How does a small protein grip a surface that mixes charged, polar and greasy side chains? The target here, a DNA-binding protein from Alphaproteobacteria, offers arginines and a lysine alongside threonines, a methionine and a leucine, spread over helices, strands and loops. Burying any polar group there costs it its water, and the binder has to offer something in exchange.

Target sequence: MLSEIIDTNELARRTGTGATTWAKRRMLGHPHTPPFVKLGRSVRYRWSDVEAWLESRQRNSTSEAA

The starting design, a 90-residue minibinder: MSAFDRLNRALAAAISVYDNPDDDSIPGKKRTVRKLERGIDRVEDVIDANAGETDPHFQDLKAFFKVFKRDANKMIRELKAEIRAAEAAQ

This is the structural model for those sequences.
Amino acid sequence: MLSEIIDTNELARRTGTGATTWAKRRMLGHPHTPPFVKLGRSVRYRWSDVEAWLESRQRNSTSEAA
Amino acid sequence: MSAFDRLNRALAAAISVYDNPDDDSIPGKKRTVRKLERGIDRVEDVIDANAGETDPHFQDLKAFFKVFKRDANKMIRELKAEIRAAEAAQ
């Protein structure tokens, strides 16, 4: 058991980015959204996947010139 | 409170219901439908009350609401069909 499962509200709390922003990214299919899972109809995130996604975004953001 | 803040709060509440519906019992599904319908109505009330708003961030949320409403209405239709099927099987 290596990673915590959290909802969108907790994701917003940990990252400082609003819950509406995360939902918008997810529902529009934006390339800048972390992986999520559905438990029934409930939307959840695996925190380790979010951390990996944030690290990848930081590297990609640093490497983009324009 | 700004118009953007009012819209963001109303939309966040509706999204929370969509992302965290009640259980799959017939009463739970009915509660989810009611909460989604009320959530959509509340967002629409905020939009209507701020029809003259020109803030691009407000307009961006309004555009996103169209997408959210499409998906929320799809869930409402699916839940209503499931309720009908479950009641017919009782």
């Amino acid at each position: 058991m290596l990673s915590e499962i959290i909802d969108t509200n907790e994701l917003a709390r940990r990252t400082g980015t609003g819950a509406t922003t995360w939902a918008k990214r997810r529902m529009l299919g934006h390339p800048h959204t972390p992986p999520f899972v559905k438990l029934g109809r409930s939307v959840r995130y695996r925190w380790s996947d979010v951390e990996a996604w944030l690290e990848s975004r930081q590297r990609n953001s640093t490497s983009e010139a324009a | 409170m700004s118009a953007f803040d009012r819209l963001n709060r109303a939309l966040a509440a509706a999204i929370s219901v969509y992302d965290n519906p009640d259980d799959d019992s017939i009463p739970g599904k009915k509660r989810t439908v009611r909460k989604l319908e009320r959530g959509i109505d509340r967002v629409e009330d905020v939009i209507d009350a701020n029809a003259g708003e020109t803030d691009p961030h407000f307009q961006d949320l309004k555009a996103f609401f169209k997408v959210f409403k499409r998906d929320a209405n799809k869930m409402i239709r699916e839940l209503k069909a499931e309720i009908r099927a479950a009641e017919a099987a009782q």

It meets the target through helix 1, the following loop and helix 3, and it is our first lead. Each variant edits the current lead and is compared with it. All structures and binding outcomes here are predicted by computation, not measured.

What does L79N do? The binder's Leu79, in helix 3, rests against the target's Arg41.

Prediction: Affinity decreases sharply, and no reliable binding pose emerges. Arginine has a hydrocarbon stem beneath its charged tip, which leucine probably covers better than a polar asparagine can.

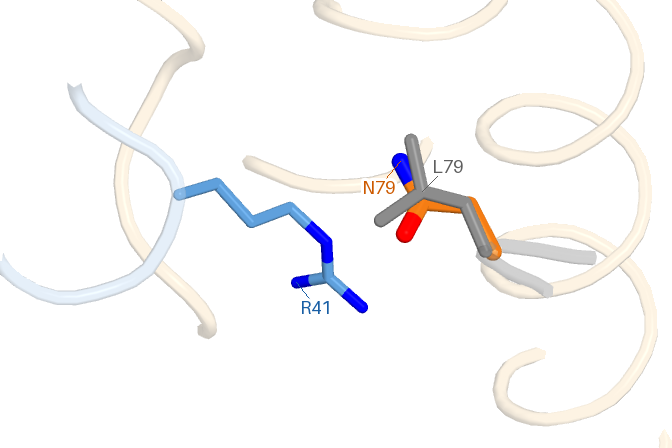
L79N overlaid on the earlier design's pose near Arg41, with the old side chain gray, the new one orange and target residues blue. These views use one predicted model apiece and draw its polar contacts as dashes; the description keeps to bonds found in a majority of the models.

How about N8Q? In helix 1, the binder's Asn8 hydrogen-bonds to the target's Thr20.

Prediction: The edit is predicted to destabilize the complex severely, leaving its arrangement uncertain. Glutamine has the same amide on a longer arm, which may overshoot the threonine.

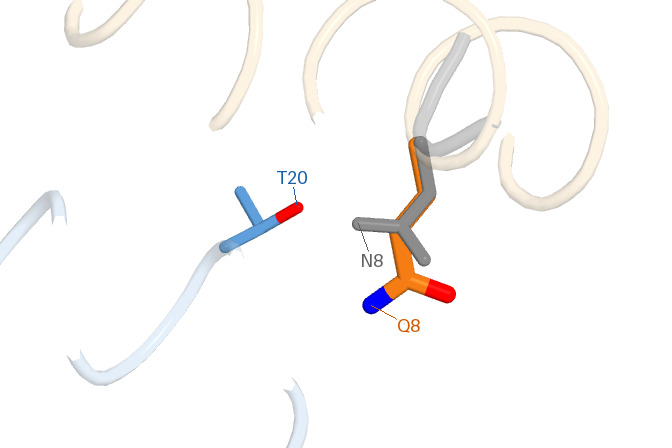
N8Q superimposed on the earlier pose, beside target Thr20.

What happens with P21E? Pro21, in the binder's loop, lies against the target's Arg41.

Prediction: Affinity increases, and this variant becomes the current lead. Glu21 still touches Arg41 and adds backbone hydrogen bonds with the target's Ser42, perhaps helped by the backbone NH that proline lacks. Arg41 also trades its salt bridge with the binder's Asp24 for one with Glu78.

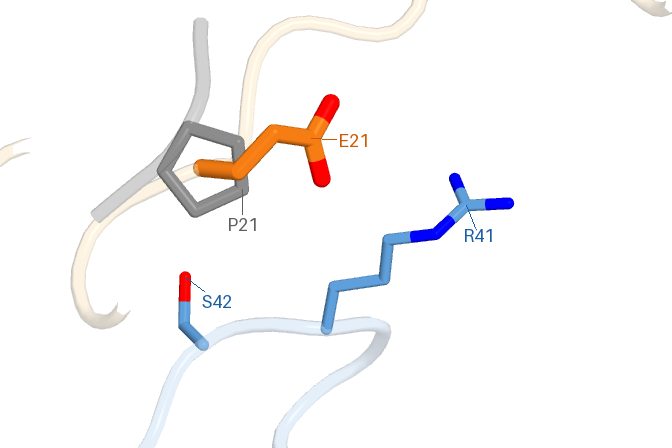
P21E with target Arg41 and Ser42.

What does D19L bring? The binder's Asp19, at the end of helix 1, hydrogen-bonds to the target's Thr8, forms a salt bridge with Arg26, and meets Val43 through both packing and a backbone hydrogen bond.

Prediction: Affinity falls steeply, with no dependable pose. Leucine branches like aspartate but has no carboxylate, so it presumably leaves Thr8 and Arg26 without a partner.

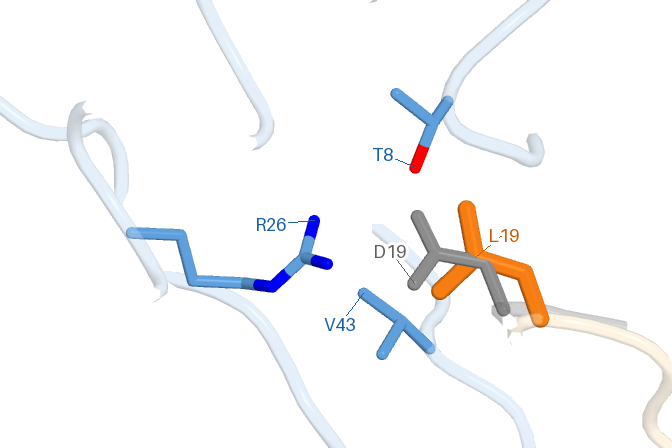
D19L placed on the earlier pose among target Thr8, Arg26 and Val43.

And D19P? This replaces the same aspartate, the partner of the target's Thr8, Arg26 and Val43.

Prediction: The complex is strongly destabilized in the model and cannot be placed with confidence. Proline also lacks the carboxylate, and its ring may distort the backbone that pairs with Val43.

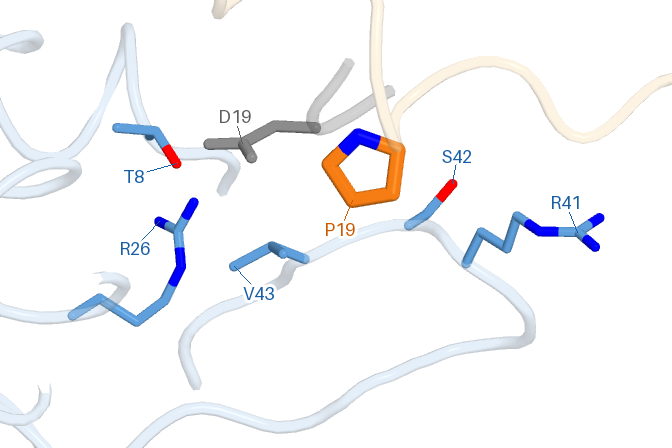
D19P overlaid on the earlier pose, with target Thr8, Arg26 and Arg41 through Val43.

How do F64Y, L79G and E82N fare together? In helix 3, Phe64 sits on the target's Lys24, Met27 and Leu28. Leu79 now only grazes the target's Arg41, while Glu82 forms a salt bridge with it.

Prediction: Affinity drops heavily, and no trustworthy pose remains. An added hydroxyl, a helix-loosening glycine and a lost charge are all plausible causes, and this variant cannot separate them.

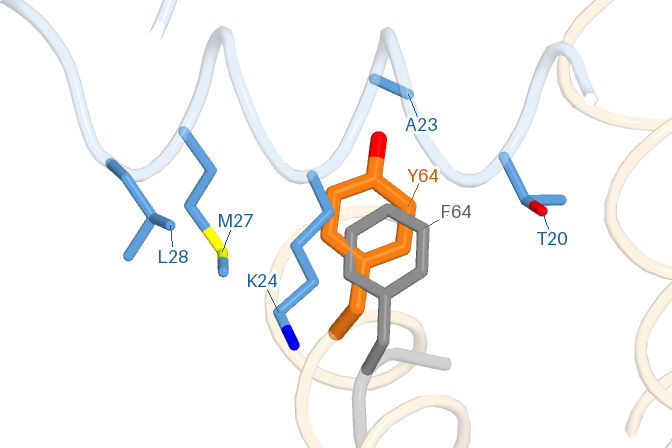
F64Y near target Thr20, Ala23, Lys24, Met27 and Leu28.

What about L11I, N20M and L61D? The binder's Leu11 (helix 1) leans on the target's Thr20, which Leu61 (helix 3) just brushes. Asn20, in the loop, hydrogen-bonds to the target's Arg44.

Prediction: The trio is predicted to destabilize the complex greatly. Met20 touches the target's Asp7 and Asp61 pairs with its Lys24, but Ile11 has no consistent contact. Hydrogen bonds to the target's Thr8, Asn9, Thr20 and Arg44 vanish, suggesting that helix 1 sits less well.

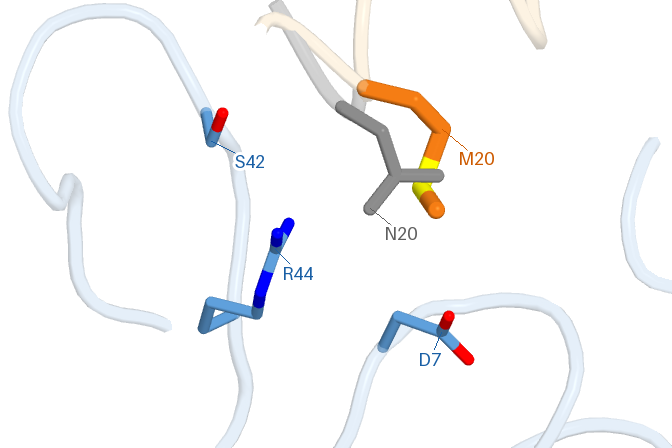
N20M with target Asp7, Ser42 and Arg44.

What does M75Y change? Met75, in the binder's helix 3, lies along the target's Arg41.

Prediction: Affinity decreases substantially. Tyr75 packs against Arg41 and hydrogen-bonds to it, and the binder's Tyr18 gains a backbone hydrogen bond there too. Yet helix 1 loses contacts with the target's Thr8, Asn9 and Thr20, so the rigid ring may gain locally by shifting the whole binder.

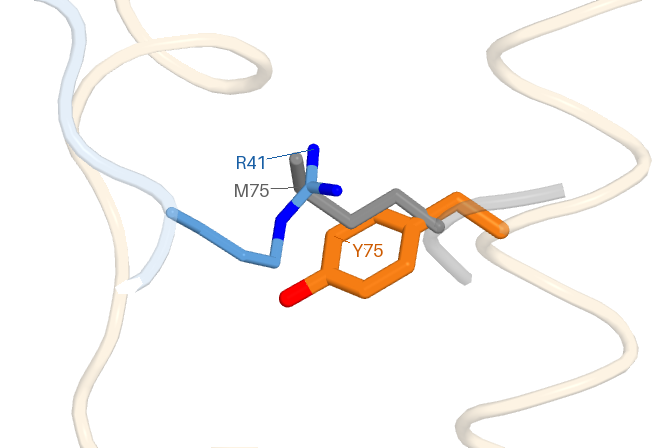
M75Y beside target Arg41.

What follows from D19W? An indole replaces the aspartate that engages the target's Thr8, Arg26 and Val43.

Prediction: Affinity is far lower, with no credible pose. Crowding may contribute, but all three replacements here remove the carboxylate, making that the simplest shared explanation.

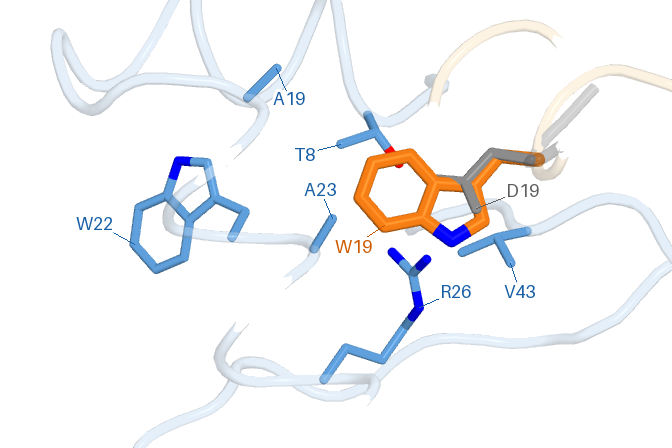
D19W set on the earlier pose amid target Thr8, Ala19, Trp22, Ala23, Arg26 and Val43.

How does M75V compare? It shortens the methionine that packs against the target's Arg41.

Prediction: Affinity decreases. Val75 hardly reaches the arginine. Taken with the tyrosine result, this suggests that the position suits a side chain that is both long and flexible.

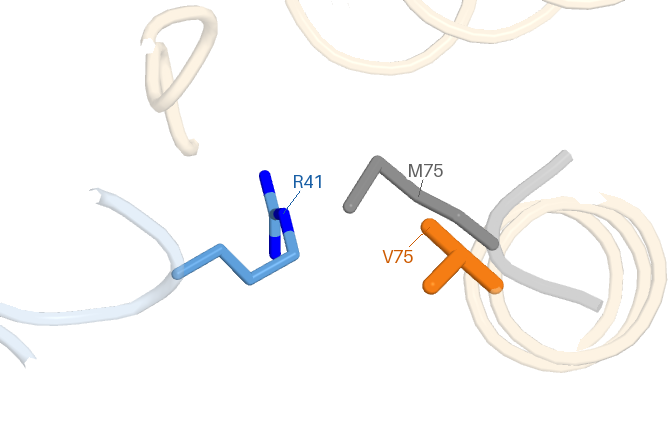
M75V beside target Arg41.

What is the effect of D71P? Asp71, midway along the binder's helix 3, touches the target's Met27.

Prediction: The edit is expected to destabilize the complex markedly. Pro71 makes no lasting target contact, and it probably kinks a helix that carries much of the interface.

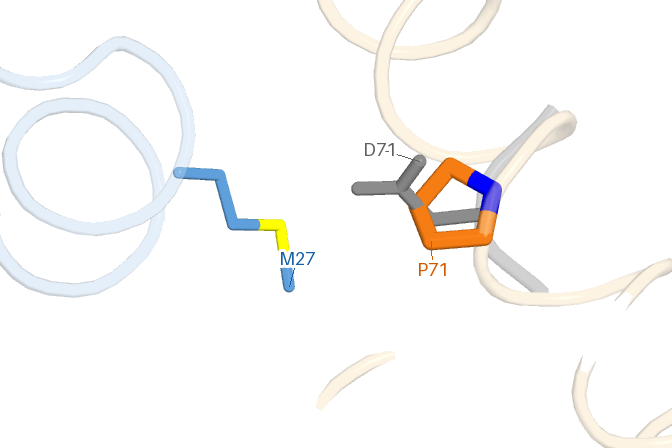
D71P near target Met27.

What about N8D? We return to the binder asparagine that hydrogen-bonds to the target's Thr20.

Prediction: Affinity increases, and the edit joins Glu21 in the current lead. Asp8 keeps the same hydrogen bond, so the contacts alone do not explain the gain. Unlike glutamine, aspartate preserves the original reach, and its charge may make it a better acceptor.

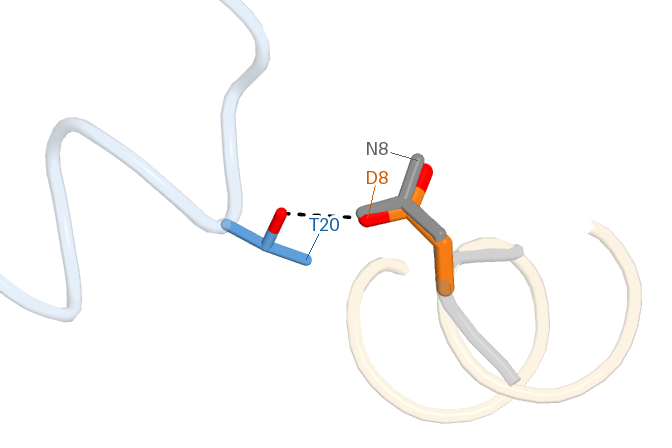
N8D with target Thr20.

How do I15L, Y18V and E21Y combine? In helix 1, Ile15 covers the target's Thr20 and Ala23, and Tyr18 skims Met27 and Arg41. The loop's Glu21 contacts the target's Arg41 and Ser42.

Prediction: Affinity decreases by a wide margin. Leu15 and Tyr21 keep their predecessors' contacts, while Val18 no longer reaches Met27. The binder's Ser16 loses the target's Asn9, and Asp71 loses Met27. The fit may loosen generally, but no single edit can be blamed.

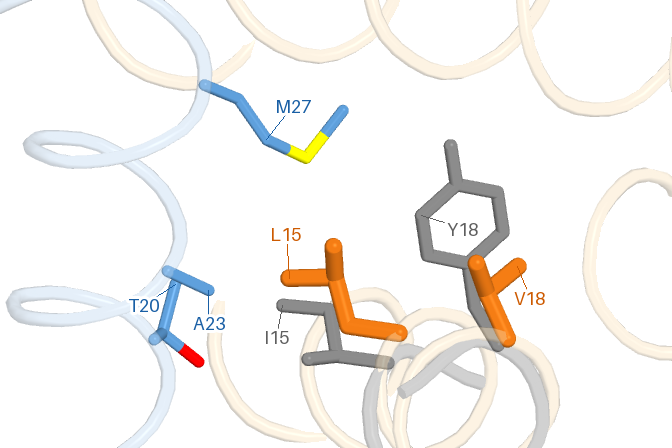
I15L and Y18V with target Thr20, Ala23 and Met27.

What do N20S, E21P and A63Q do? In the loop, Asn20 hydrogen-bonds to the target's Arg44, and Glu21 meets its Arg41 and Ser42. Ala63, in helix 3, has no regular target contact.

Prediction: Together they stabilize the modelled complex, and all three pass into the current lead. Ser20 keeps the Arg44 bond, the restored Pro21 touches Arg41 but gives up Ser42, and Gln63 makes no consistent contact. The binder's Asp19 gains a backbone hydrogen bond with Arg44. Arg41 regains Asp24 and Leu79 while losing Glu78, and Phe64 slips off the target's Leu28. The loop may be better seated, though the credit belongs to the set.

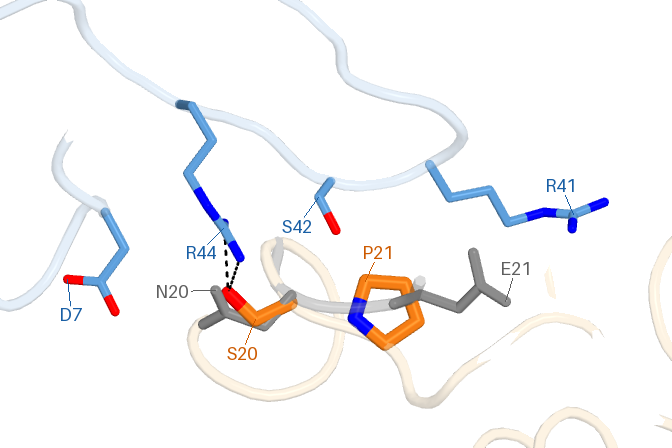
N20S and E21P with target Asp7, Arg41, Ser42 and Arg44.

What happens with S20K? The binder's Ser20 hydrogen-bonds to the target's Arg44.

Prediction: Affinity decreases. Lys20 forms a salt bridge with the target's Asp7, but also brings its positive charge up against Arg44, which loses its backbone hydrogen bond with the binder's Asp19. These costs probably outweigh the new ion pair.

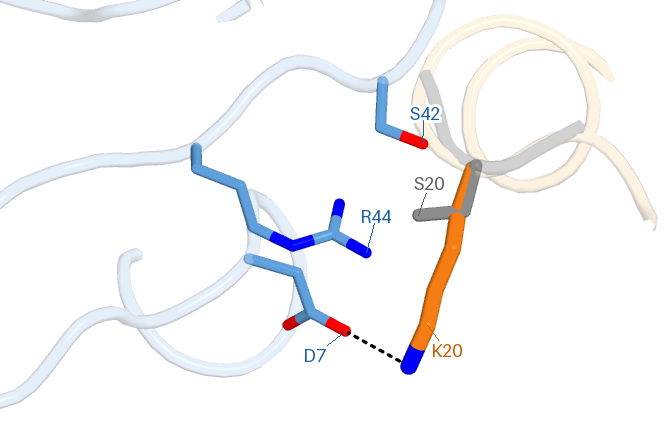
S20K among target Asp7, Ser42 and Arg44.

How about I15S, E78Y and E82D? Ile15 packs against the target's Thr20 and Ala23. In helix 3, Glu78 is at the edge of the target's Arg41, and Glu82 pairs with its charge.

Prediction: Affinity plunges, and the pose is unresolved. Serine removes a hydrophobic contact surface, tyrosine removes a charge and aspartate shortens a reach, so any of them could contribute.

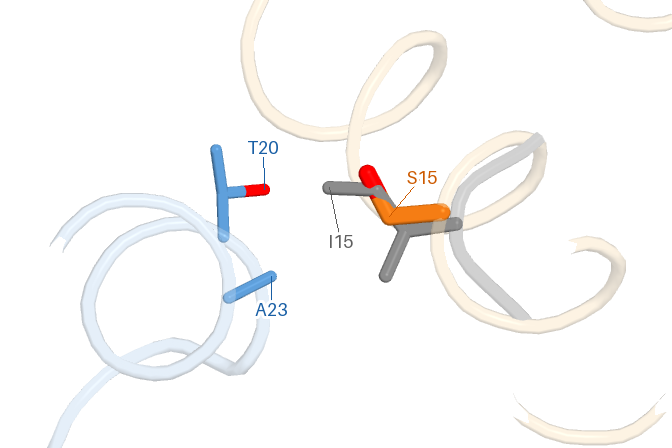
I15S near target Thr20 and Ala23.

What does F64Q do? The binder's Phe64 currently lies across the target's Lys24 and Met27.

Prediction: This edit is predicted to destabilize the complex considerably. Gln64 still touches Lys24 and hydrogen-bonds to the backbone of the target's Thr20, but both it and Asp71 lose Met27. Contacts made by the binder's Asp8 and Asp19 also thin out. One hydrogen bond seems a poor substitute for a broad nonpolar ring.

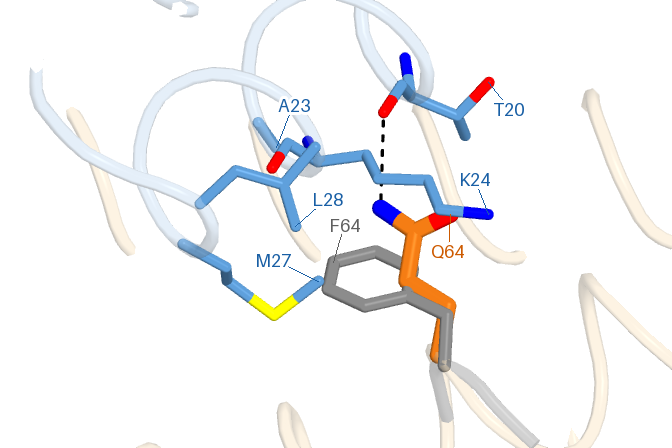
F64Q with target Thr20, Ala23, Lys24, Met27 and Leu28.

The best design overall carries N8D, N20S and A63Q, with position 21 back at proline. Its modelled interface is confident, and its predicted affinity is far above that of the start.

Final sequence: MSAFDRLDRALAAAISVYDSPDDDSIPGKKRTVRKLERGIDRVEDVIDANAGETDPHFQDLKQFFKVFKRDANKMIRELKAEIRAAEAAQ

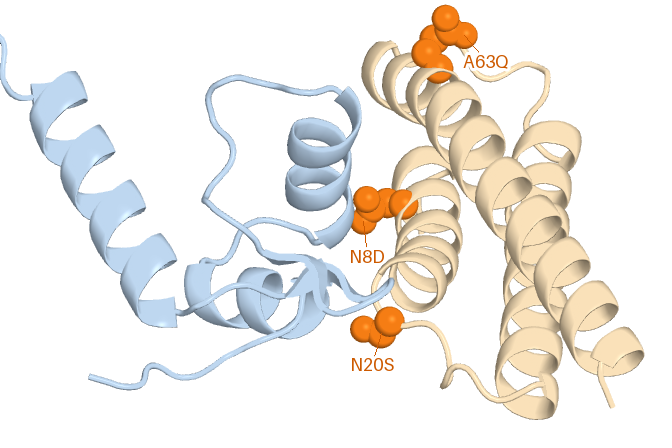
The final complex, with the target pale blue, the binder pale orange and side chains that differ from the start as orange spheres.

So what does this target want? Along helix 1, the predictions favor aspartate at binder position 19, facing the target's Thr8 and Arg26, and a short acceptor, preferably aspartate, at position 8 for Thr20. The binder's Leu11 and Ile15 supply nonpolar cover nearby, though neither was edited alone. In the loop, they favor a small, neutral hydrogen-bonding residue at 20 for the target's Arg44, while both proline and glutamate appear in leads at 21.

On helix 3, they favor phenylalanine at 64 over the target's Lys24 and Met27, with the binder's Val67 and Phe68 extending the patch and Asp60 pairing with Lys24. The target's Arg41 appears best served by Met75 and Leu79 along its stem, with the binder's Asp24 and Glu82 meeting its charge.

The predictions argue against removing the carboxylate at 19, lengthening the side chain at 8, putting proline inside helix 3 or placing a positive charge beside Arg44. They also disfavor polar amides at 64 and 79, and a much shorter or bulkier residue at 75, even when the replacement adds a hydrogen bond.